Substitutions in an antibody Fv against a cupin domain-containing protein

The target is a cupin domain-containing protein from Pseudomonadota: MILVQQKDRIWTESGISGVQTCQTWTNKDGVGSYLAKFQAGASFPKHTHIGWEQIVVLEGVIRFNDVEMQAGDVLQVQGIDEHEAFAVENTLVFVTHHGGIELTE

The starting Fv, numbered sequentially along each chain: VH: QVQLQQPGSELVRPGASVKLSCKASGYGTSLLSIHWVKQRPGQGLEWIGNIIRFIQVANYNEKFKRKATLTVDTSSNTAYMELSSLTSEDSAVYFCTVIMLGYWGQGTSVTVSS VL: DVVMTQTPLSLPVSLGDQASISCRSSQSLEYNGKSNAVHWYLQKPGQSPKLLIYKVSKRASGVPDRFSGSGSGTDFTLKISRVEAEDLGVYFCSQVLEYPVTFGGGTKLEIK

Structure prediction before any mutation:
């Protein structure tokens, strides 16, 4: 059992302007989860995946390609389909995954 | 463009460890996933694992989970692979690669010799 | 694990010949009705692999149009319409759909 309470979150610079991450857990099979915090106007570059991820919007509004997501929305991403993100508002997402981001182009 | 720089060779003794480096430079390095691939003559290419810079998470081929440890130093943009408890089976060329973009280092030749 | 099986293992050719290399996966590489997760590499002696074809059919930058890729499901093919001396070496396919990433055993393209 692993608990990360809100008060204990540790935010790390992601290397992408306006985006910070908080790892919640991971294992040696490449499975894990993290929180990502986007400042309004932050962009996440076009990327793909090996494996899968599921993204839950906890707060704010963020656009994935042409689809706008708000708090409570869930997106499943699988395979090597590409996407990019743009935060319309200050946004907090929860991401669970196997594998991870692979840069394209 | 991404460029990957690896040292050319390492000579090591059985039972020791070696830490191989892969320095990434160029455009768009913040989202890199550095993959490591082993090549022995006659055995082709074997995927060891990858490390994702963005979240600093490593993913391993089951065959290499007890052999390899992948890390990244984000300040120097350098990925590392440590190979432990070396045997003659570990003598090979080890490549780092940004596999989706097809950028490969020149490879490090590891020779395990008593 | 997805096993990638290449045929032939050795492909002797004359310059100017057409060459064809097959890669078969042990399970379907289709996702959402698309088969995009196969790449092809050329490796020359003493060098690292170089990307030729990505996403089954897309040529990497600087790769001549005599190289083409096709396939879906479990069957993938690399074709060279007119072999030149610079094309000689070992060709590998790879799947990047799921972990672990796996490679075909290689096909050596060589002069008769």
């Amino acid at each position: 059992m692993i608990l990360v309470q809100q008060k204990d979150r540790i935010w790390t610079e992601s290397g992408i302007s306006g985006v910070q991450t908080c790892q919640t857990w991971t294992n040696k099979d490449g499975v894990g989860s993290y929180l990502a915090k986007f400042q309004a106007g932050a962009s996440f570059p076009k990327h793909t995946h090996i494996g899968w991820e599921q993204i839950v919007v906890l707060e704010g509004v963020i656009r994935f390609n042409d689809v706008e997501m708000q708090a409570g929305d869930v997106l499943q991403v699988q395979g090597i389909d590409e996407h990019e993100a743009f935060a319309v508002e200050n946004t907090l997402v929860f991401v669970t995954h196997h594998g991870g981001i692979e840069l394209t182009e | 463009q991404v460029q990957l720089q690896q040292p050319g060779s390492e000579l090591v003794r059985p039972g020791a460890s070696v830490k191989l480096s892969c320095k990434a430079s160029g455009y768009g390095t913040s989202l890199l996933s550095i993959h490591w691939v082993k090549q022995r003559p006659g055995q082709g290419l074997e995927w060891i694992g990858n490390i994702i810079r963005f979240i600093q998470v490593a993913n391993y081929n089951e065959k290499f989970k007890r052999k390899a440890t992948l890390t990244v130093d984000t300040s120097s943009n350098t990925a590392y692979m440590e190979l432990s408890s070396l045997t003659s089976e570990d003598s090979a060329v080890y490549f780092c690669t940004v596999i989706m973009l097809g950028y490969w280092g020149q490879g490090t030749s590891v020779t395990v010799s008593s | 694990d997805v096993v990638m099986t290449q045929t032939p293992l050795s492909l002797p050719v004359s310059l100017g010949d057409q060459a064809s290399i097959s890669c078969r996966s042990s399970q379907s590489l289709e996702y959402n009705g698309k088969s995009n997760a196969v790449h092809w590499y050329l490796q020359k002696p003493g060098q690292s692999p170089k990307l030729l074809i990505y996403k089954v059919s897309k040529r990497a930058s600087g790769v001549p149009d005599r190289f083409s890729g096709s396939g879906s499901g479990t069957d993938f093919t690399l074709k060279i319409s007119r072999v030149e001396a610079e094309d000689l070496g070992v060709y590998f396919c790879s799947q990047v759909l799921e972990y672990p990433v796996t490679f075909g055993g290689g096909t050596k393209l060589e002069i008769k």

All structures and binding effects here are computed, and only experiments could confirm them.

The first mutant combines heavy-chain S33L and light-chain Y99R. The serine, in CDR-H1, hydrogen-bonds to target Glu102, and the tyrosine, in CDR-L3, rests against target Ile50, His98 and Gly99. According to the prediction, the pair makes the binder far worse at holding the target, so the starting design remains the baseline. No reliable bound structure emerges. Losing the hydrogen bond, the aromatic packing or both could be responsible.

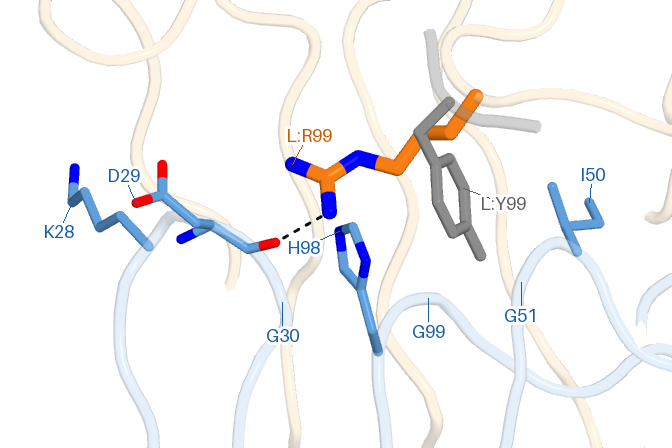
Light-chain Y99R near target Ile50, His98 and Gly99, with the old side chain gray, the new one orange and target residues blue. In every panel, a dashed line is a polar contact in that particular model; only those that persist from model to model count as bonds in the text.

Heavy-chain S33R replaces the same serine, alongside heavy-chain I99F in CDR-H3, where isoleucine grazes target Glu102. The computed outcome for engagement of the target is a large loss, and both are dropped. Again the complex cannot be placed with confidence. The space around this glutamate may be too tight for bigger side chains, even one of opposite charge.

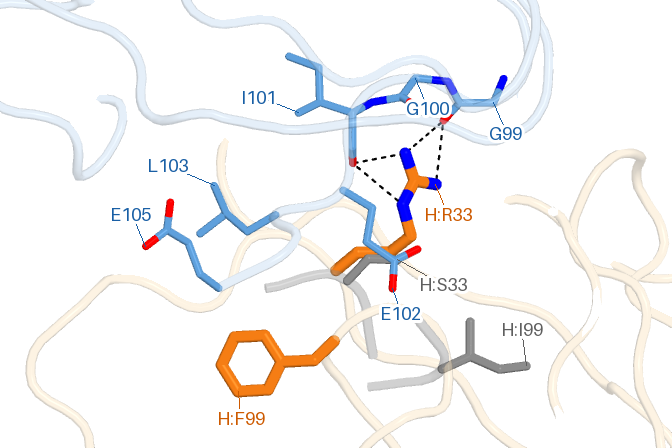
Heavy-chain S33R and I99F near target Ile101, Glu102 and Leu103.

Heavy-chain V57Q changes a CDR-H2 valine that lightly contacts target Gln23 and Thr26. The takeaway is that predicted binding holds steady, and valine stays. Glutamine hydrogen-bonds to target Thr26, His97 and the Val31 backbone. These bonds may only repay the cost of stripping water from the polar groups.

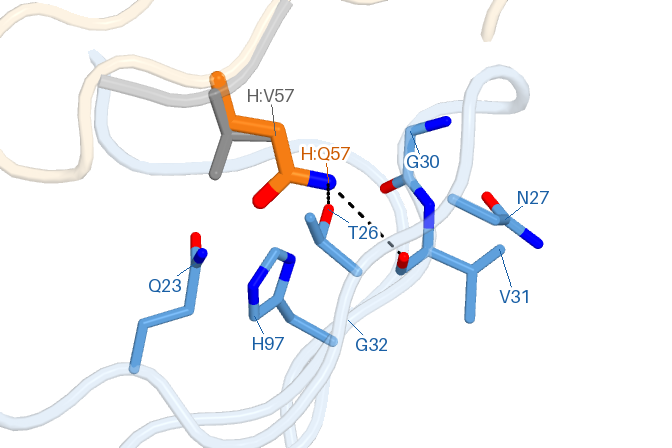
Heavy-chain V57Q near target Gln23, Thr26, Val31 and His97.

The next mutant pairs heavy-chain G28Y in CDR-H1 with heavy-chain A58T in CDR-H2. The glycine just reaches target Leu103, and the alanine brushes target Asn27 and Gly30. With both substitutions, the binder is predicted to hold the target more firmly, and this becomes the baseline. Tyrosine covers target Ile16, Pro45 and Leu103, while threonine forms a backbone-to-backbone hydrogen bond with target Gly30. Either could help, and their contributions cannot be separated.

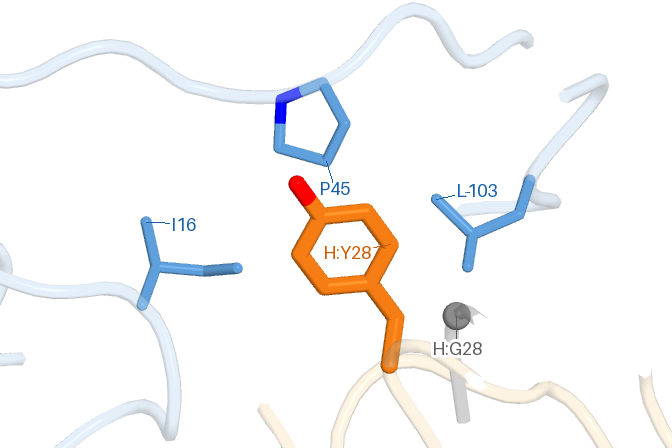
Heavy-chain G28Y near target Ile16, Pro45 and Leu103.

Light-chain L97F and V101I both lie in CDR-L3. The leucine shares a backbone hydrogen bond with target Gly51, and the valine skims target Ile50. The binder bearing them is expected to stick about as well as the baseline, which is retained. Isoleucine packs against target Ile50, but phenylalanine loses the hydrogen bond, so gain and loss may cancel.

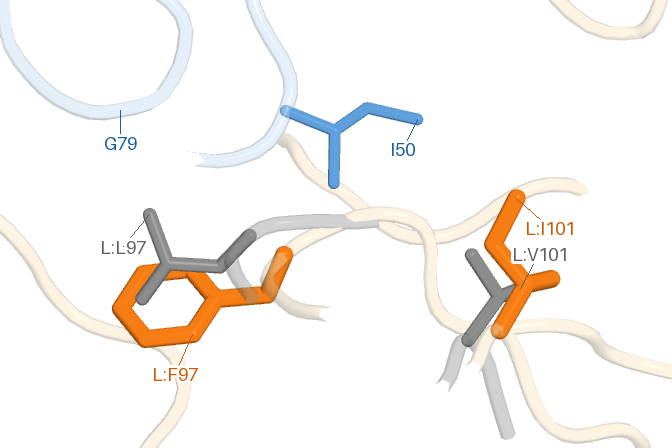
Light-chain L97F and V101I near target Ile50 and Gly79.

Heavy-chain I52A shortens a CDR-H2 side chain lying against target Gly100. After this substitution, the modelled binder holds on more tightly than the baseline does, and alanine is carried forward. It keeps the same contact, while heavy-chain Asn50 gains a hydrogen bond to target Glu102 and heavy-chain Val57 settles onto target Gly99 and Gly100. Although a few contacts disappear elsewhere, removing bulk probably lets the loop sit closer to these glycines.

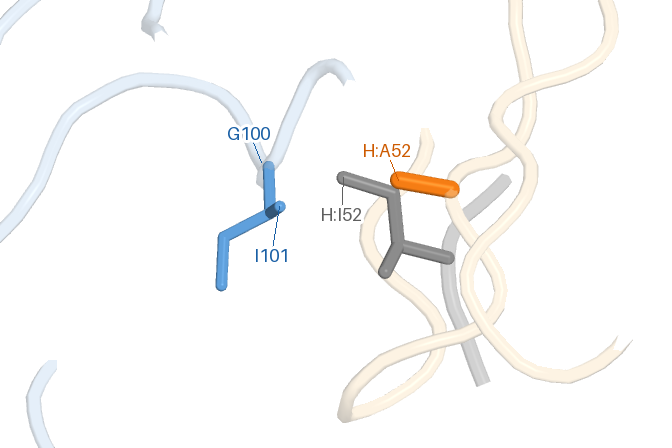
Heavy-chain I52A near target Gly100 and Ile101.

Heavy-chain Y28K and L31E put charges into CDR-H1. In the current baseline, the tyrosine touches target Leu103, and the leucine touches target Ile16, Pro45 and Leu103. According to the prediction, the pair makes the binder much worse at holding the target, and neither is kept. Lysine finds no stable partner, and glutamate retains only target Ile16. Charges probably suit this nonpolar patch poorly.

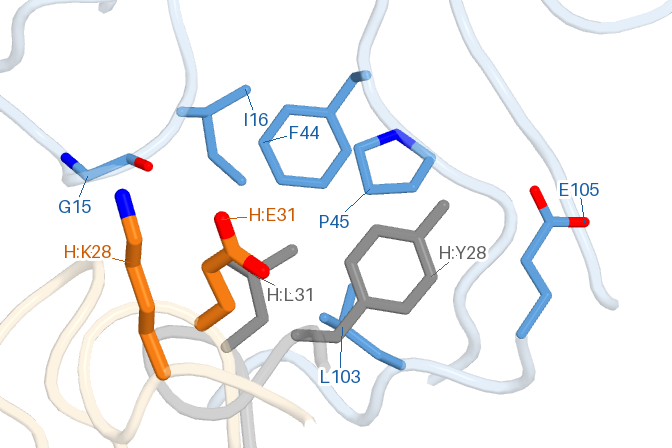
Heavy-chain L31E and Y28K near target Ile16, Phe44, Pro45 and Leu103.

Heavy-chain I55M comes with light-chain A37G. The CDR-H2 isoleucine contacts target Thr21 and Tyr34, and the CDR-L1 alanine contacts target Ile80. The predicted outcome for engagement is an improvement, and both enter the baseline. Methionine keeps the isoleucine's partners and adds target Gln23, while glycine mostly withdraws from target Ile80. The longer, flexible methionine may fit these target strands better, but its effect is not isolated.

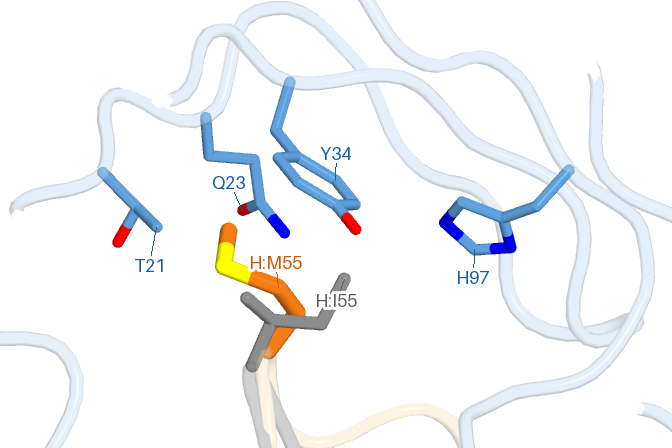
Heavy-chain I55M near target Thr21, Gln23 and Tyr34.

Light-chain Y99D replaces the ring lying across target Ile50, Gly51, His98 and Gly99. Here the takeaway is that computed binding deteriorates, so tyrosine stays. Of those partners, aspartate keeps only His98, to which it hydrogen-bonds. That bond apparently cannot replace broad aromatic packing.

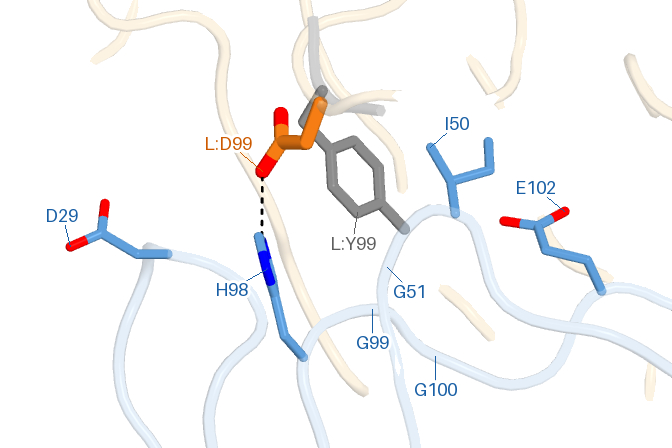
Light-chain Y99D near target Ile50, Gly51, His98 and Gly99.

Light-chain G37S and V96L enlarge two residues with marginal contacts: the glycine with target Ile80, and the CDR-L3 valine with target Ile50 and Ile80. With these, the binder is predicted to hold the target about as firmly, and the baseline stands. Serine now rests on target Ile80, while leucine's contacts remain faint. Extra packing here seems to add little.

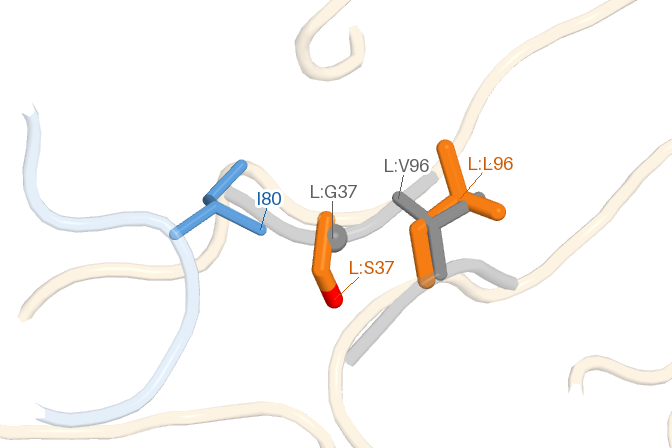
Light-chain V96L and G37S near target Ile80.

Heavy-chain Y28M and N50S change the tyrosine over target Ile16, Pro45 and Leu103 and the CDR-H2 asparagine bonded to target Glu102. This mutant is expected to stick about as well as the baseline and is not adopted. Methionine keeps target Pro45 and Leu103, but serine makes no lasting contact. Heavy-chain Ser33 shifts its hydrogen bond from target Glu102 to the Ile101 backbone, suggesting that this polar network can rearrange at little cost.

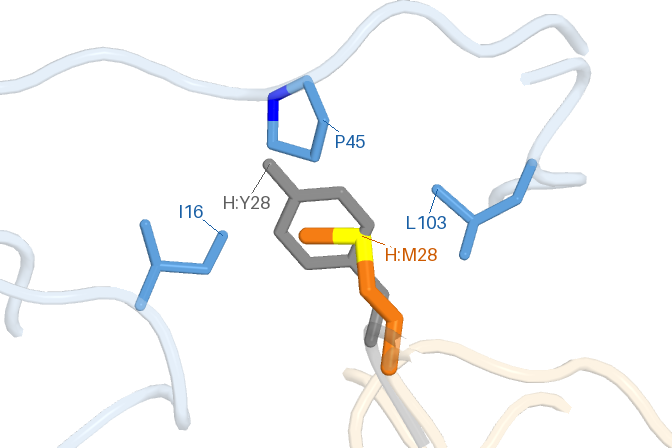
Heavy-chain Y28M near target Ile16, Pro45 and Leu103.

Heavy-chain F54T is paired with light-chain K55P. The CDR-H2 phenylalanine nestles among target Ser14, Thr21, Tyr34, Phe44 and Ile101, and the CDR-L2 lysine forms a salt bridge with target Glu82. After both substitutions, the modelled binder holds on far more loosely than the baseline does, and they are discarded. Threonine reaches only target Ile101, and proline has no steady partner. Lost aromatic packing and the broken salt bridge are both plausible causes.

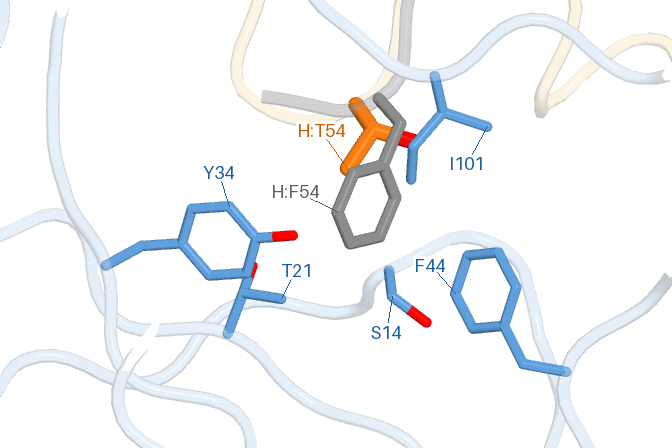
Heavy-chain F54T near target Ser14, Thr21, Tyr34, Phe44 and Ile101.

Heavy-chain A52Y and light-chain Y31L alter the alanine against target Gly100 and a CDR-L1 tyrosine against target Gln78 and Gly79. The prediction is that they make the binder far worse at holding the target, so the baseline is unchanged. The new tyrosine adds target Ile101, which heavy-chain Phe54 loses, and heavy-chain Val57 leaves target Gly100. Leucine keeps only target Gln78. Crowding at heavy-chain position 52 would fit the earlier benefit of alanine, though the light-chain change may also matter.

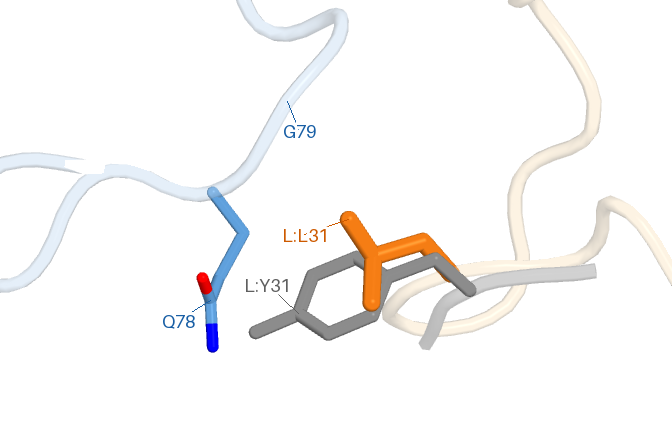
Light-chain Y31L near target Gln78 and Gly79.

Heavy-chain Y28N replaces the ring over target Ile16, Pro45 and Leu103, while light-chain K58N changes a CDR-L2 lysine with no stable target contact. The computed outcome for engagement is essentially no change, and neither is kept. The heavy-chain asparagine merely grazes target Glu105, and the light-chain one finds no partner. The contacts do not explain this tolerance, which cautions against crediting the tyrosine for the earlier gain.

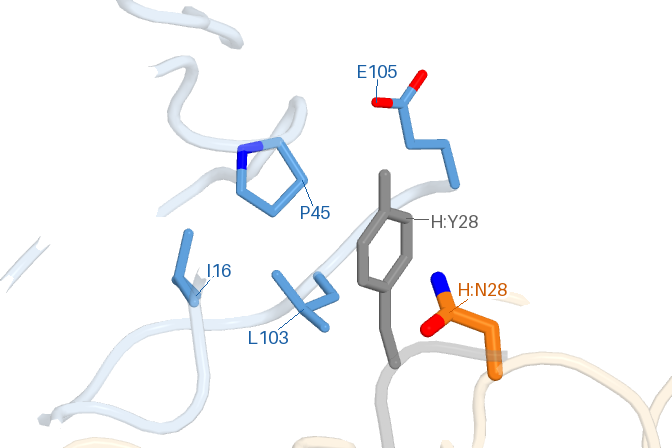
Heavy-chain Y28N near target Ile16, Pro45, Leu103 and Glu105.

Heavy-chain T58H changes the threonine whose backbone bonds to that of target Gly30. The takeaway is that predicted binding stays level, and threonine remains. Histidine makes the same bond, probably because a backbone interaction depends little on which of these side chains is attached.

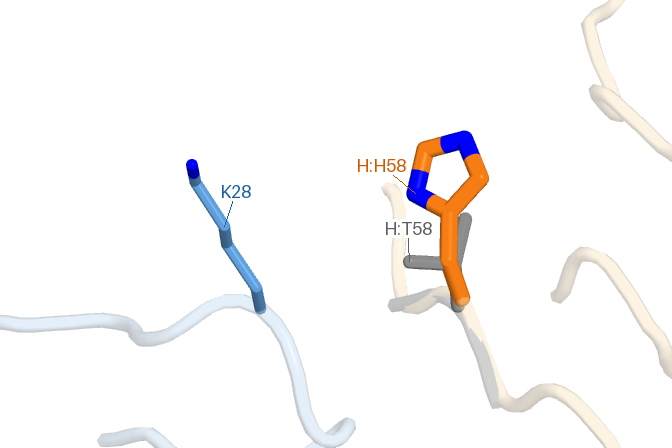
Heavy-chain T58H near target Lys28.

The best design carries heavy-chain G28Y, I52A, I55M and A58T with light-chain A37G. Its interface is confidently modelled, and it is predicted to bind far better than the start: VH: QVQLQQPGSELVRPGASVKLSCKASGYYTSLLSIHWVKQRPGQGLEWIGNIARFMQVTNYNEKFKRKATLTVDTSSNTAYMELSSLTSEDSAVYFCTVIMLGYWGQGTSVTVSS VL: DVVMTQTPLSLPVSLGDQASISCRSSQSLEYNGKSNGVHWYLQKPGQSPKLLIYKVSKRASGVPDRFSGSGSGTDFTLKISRVEAEDLGVYFCSQVLEYPVTFGGGTKLEIK

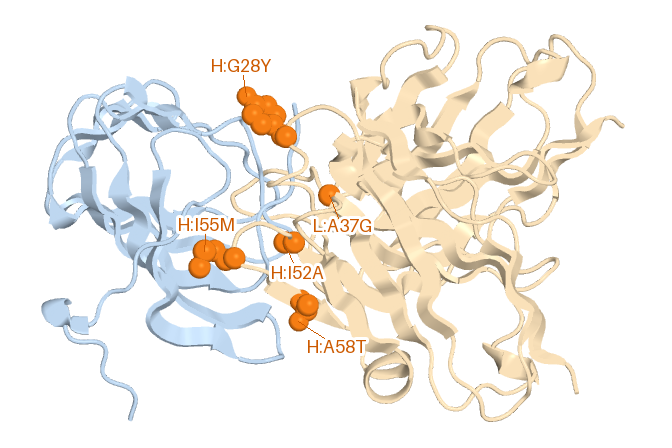
The final complex, with the target pale blue, the binder pale orange and side chains that differ from the start as orange spheres.

The predictions favor a close fit around the target's stretch from His98 to Leu103. The clearest preferences, each from a single substitution, are small alanine at heavy-chain position 52, against target Gly100, and aromatic light-chain Tyr99, across target Ile50 and His98.

Paired substitutions give less certain support for compact, polar heavy-chain Ser33, which joins heavy-chain His35 and Asn50 around target Glu102. They also favor hydrophobic heavy-chain Leu31 on target Ile16 and Pro45, aromatic heavy-chain Phe54 and flexible Met55 by target Tyr34, aromatic light-chain Tyr31 on target Gln78 and Gly79, and positive light-chain Lys55 opposite target Glu82. Heavy-chain positions 28, 50, 57 and 58 tolerate some variation.

For predicted binding, avoid bulk at heavy-chain positions 33 and 52, charge against the target's nonpolar patch, and trading a well-packed central ring for a short polar side chain. Added hydrogen bonds alone need not raise predicted affinity.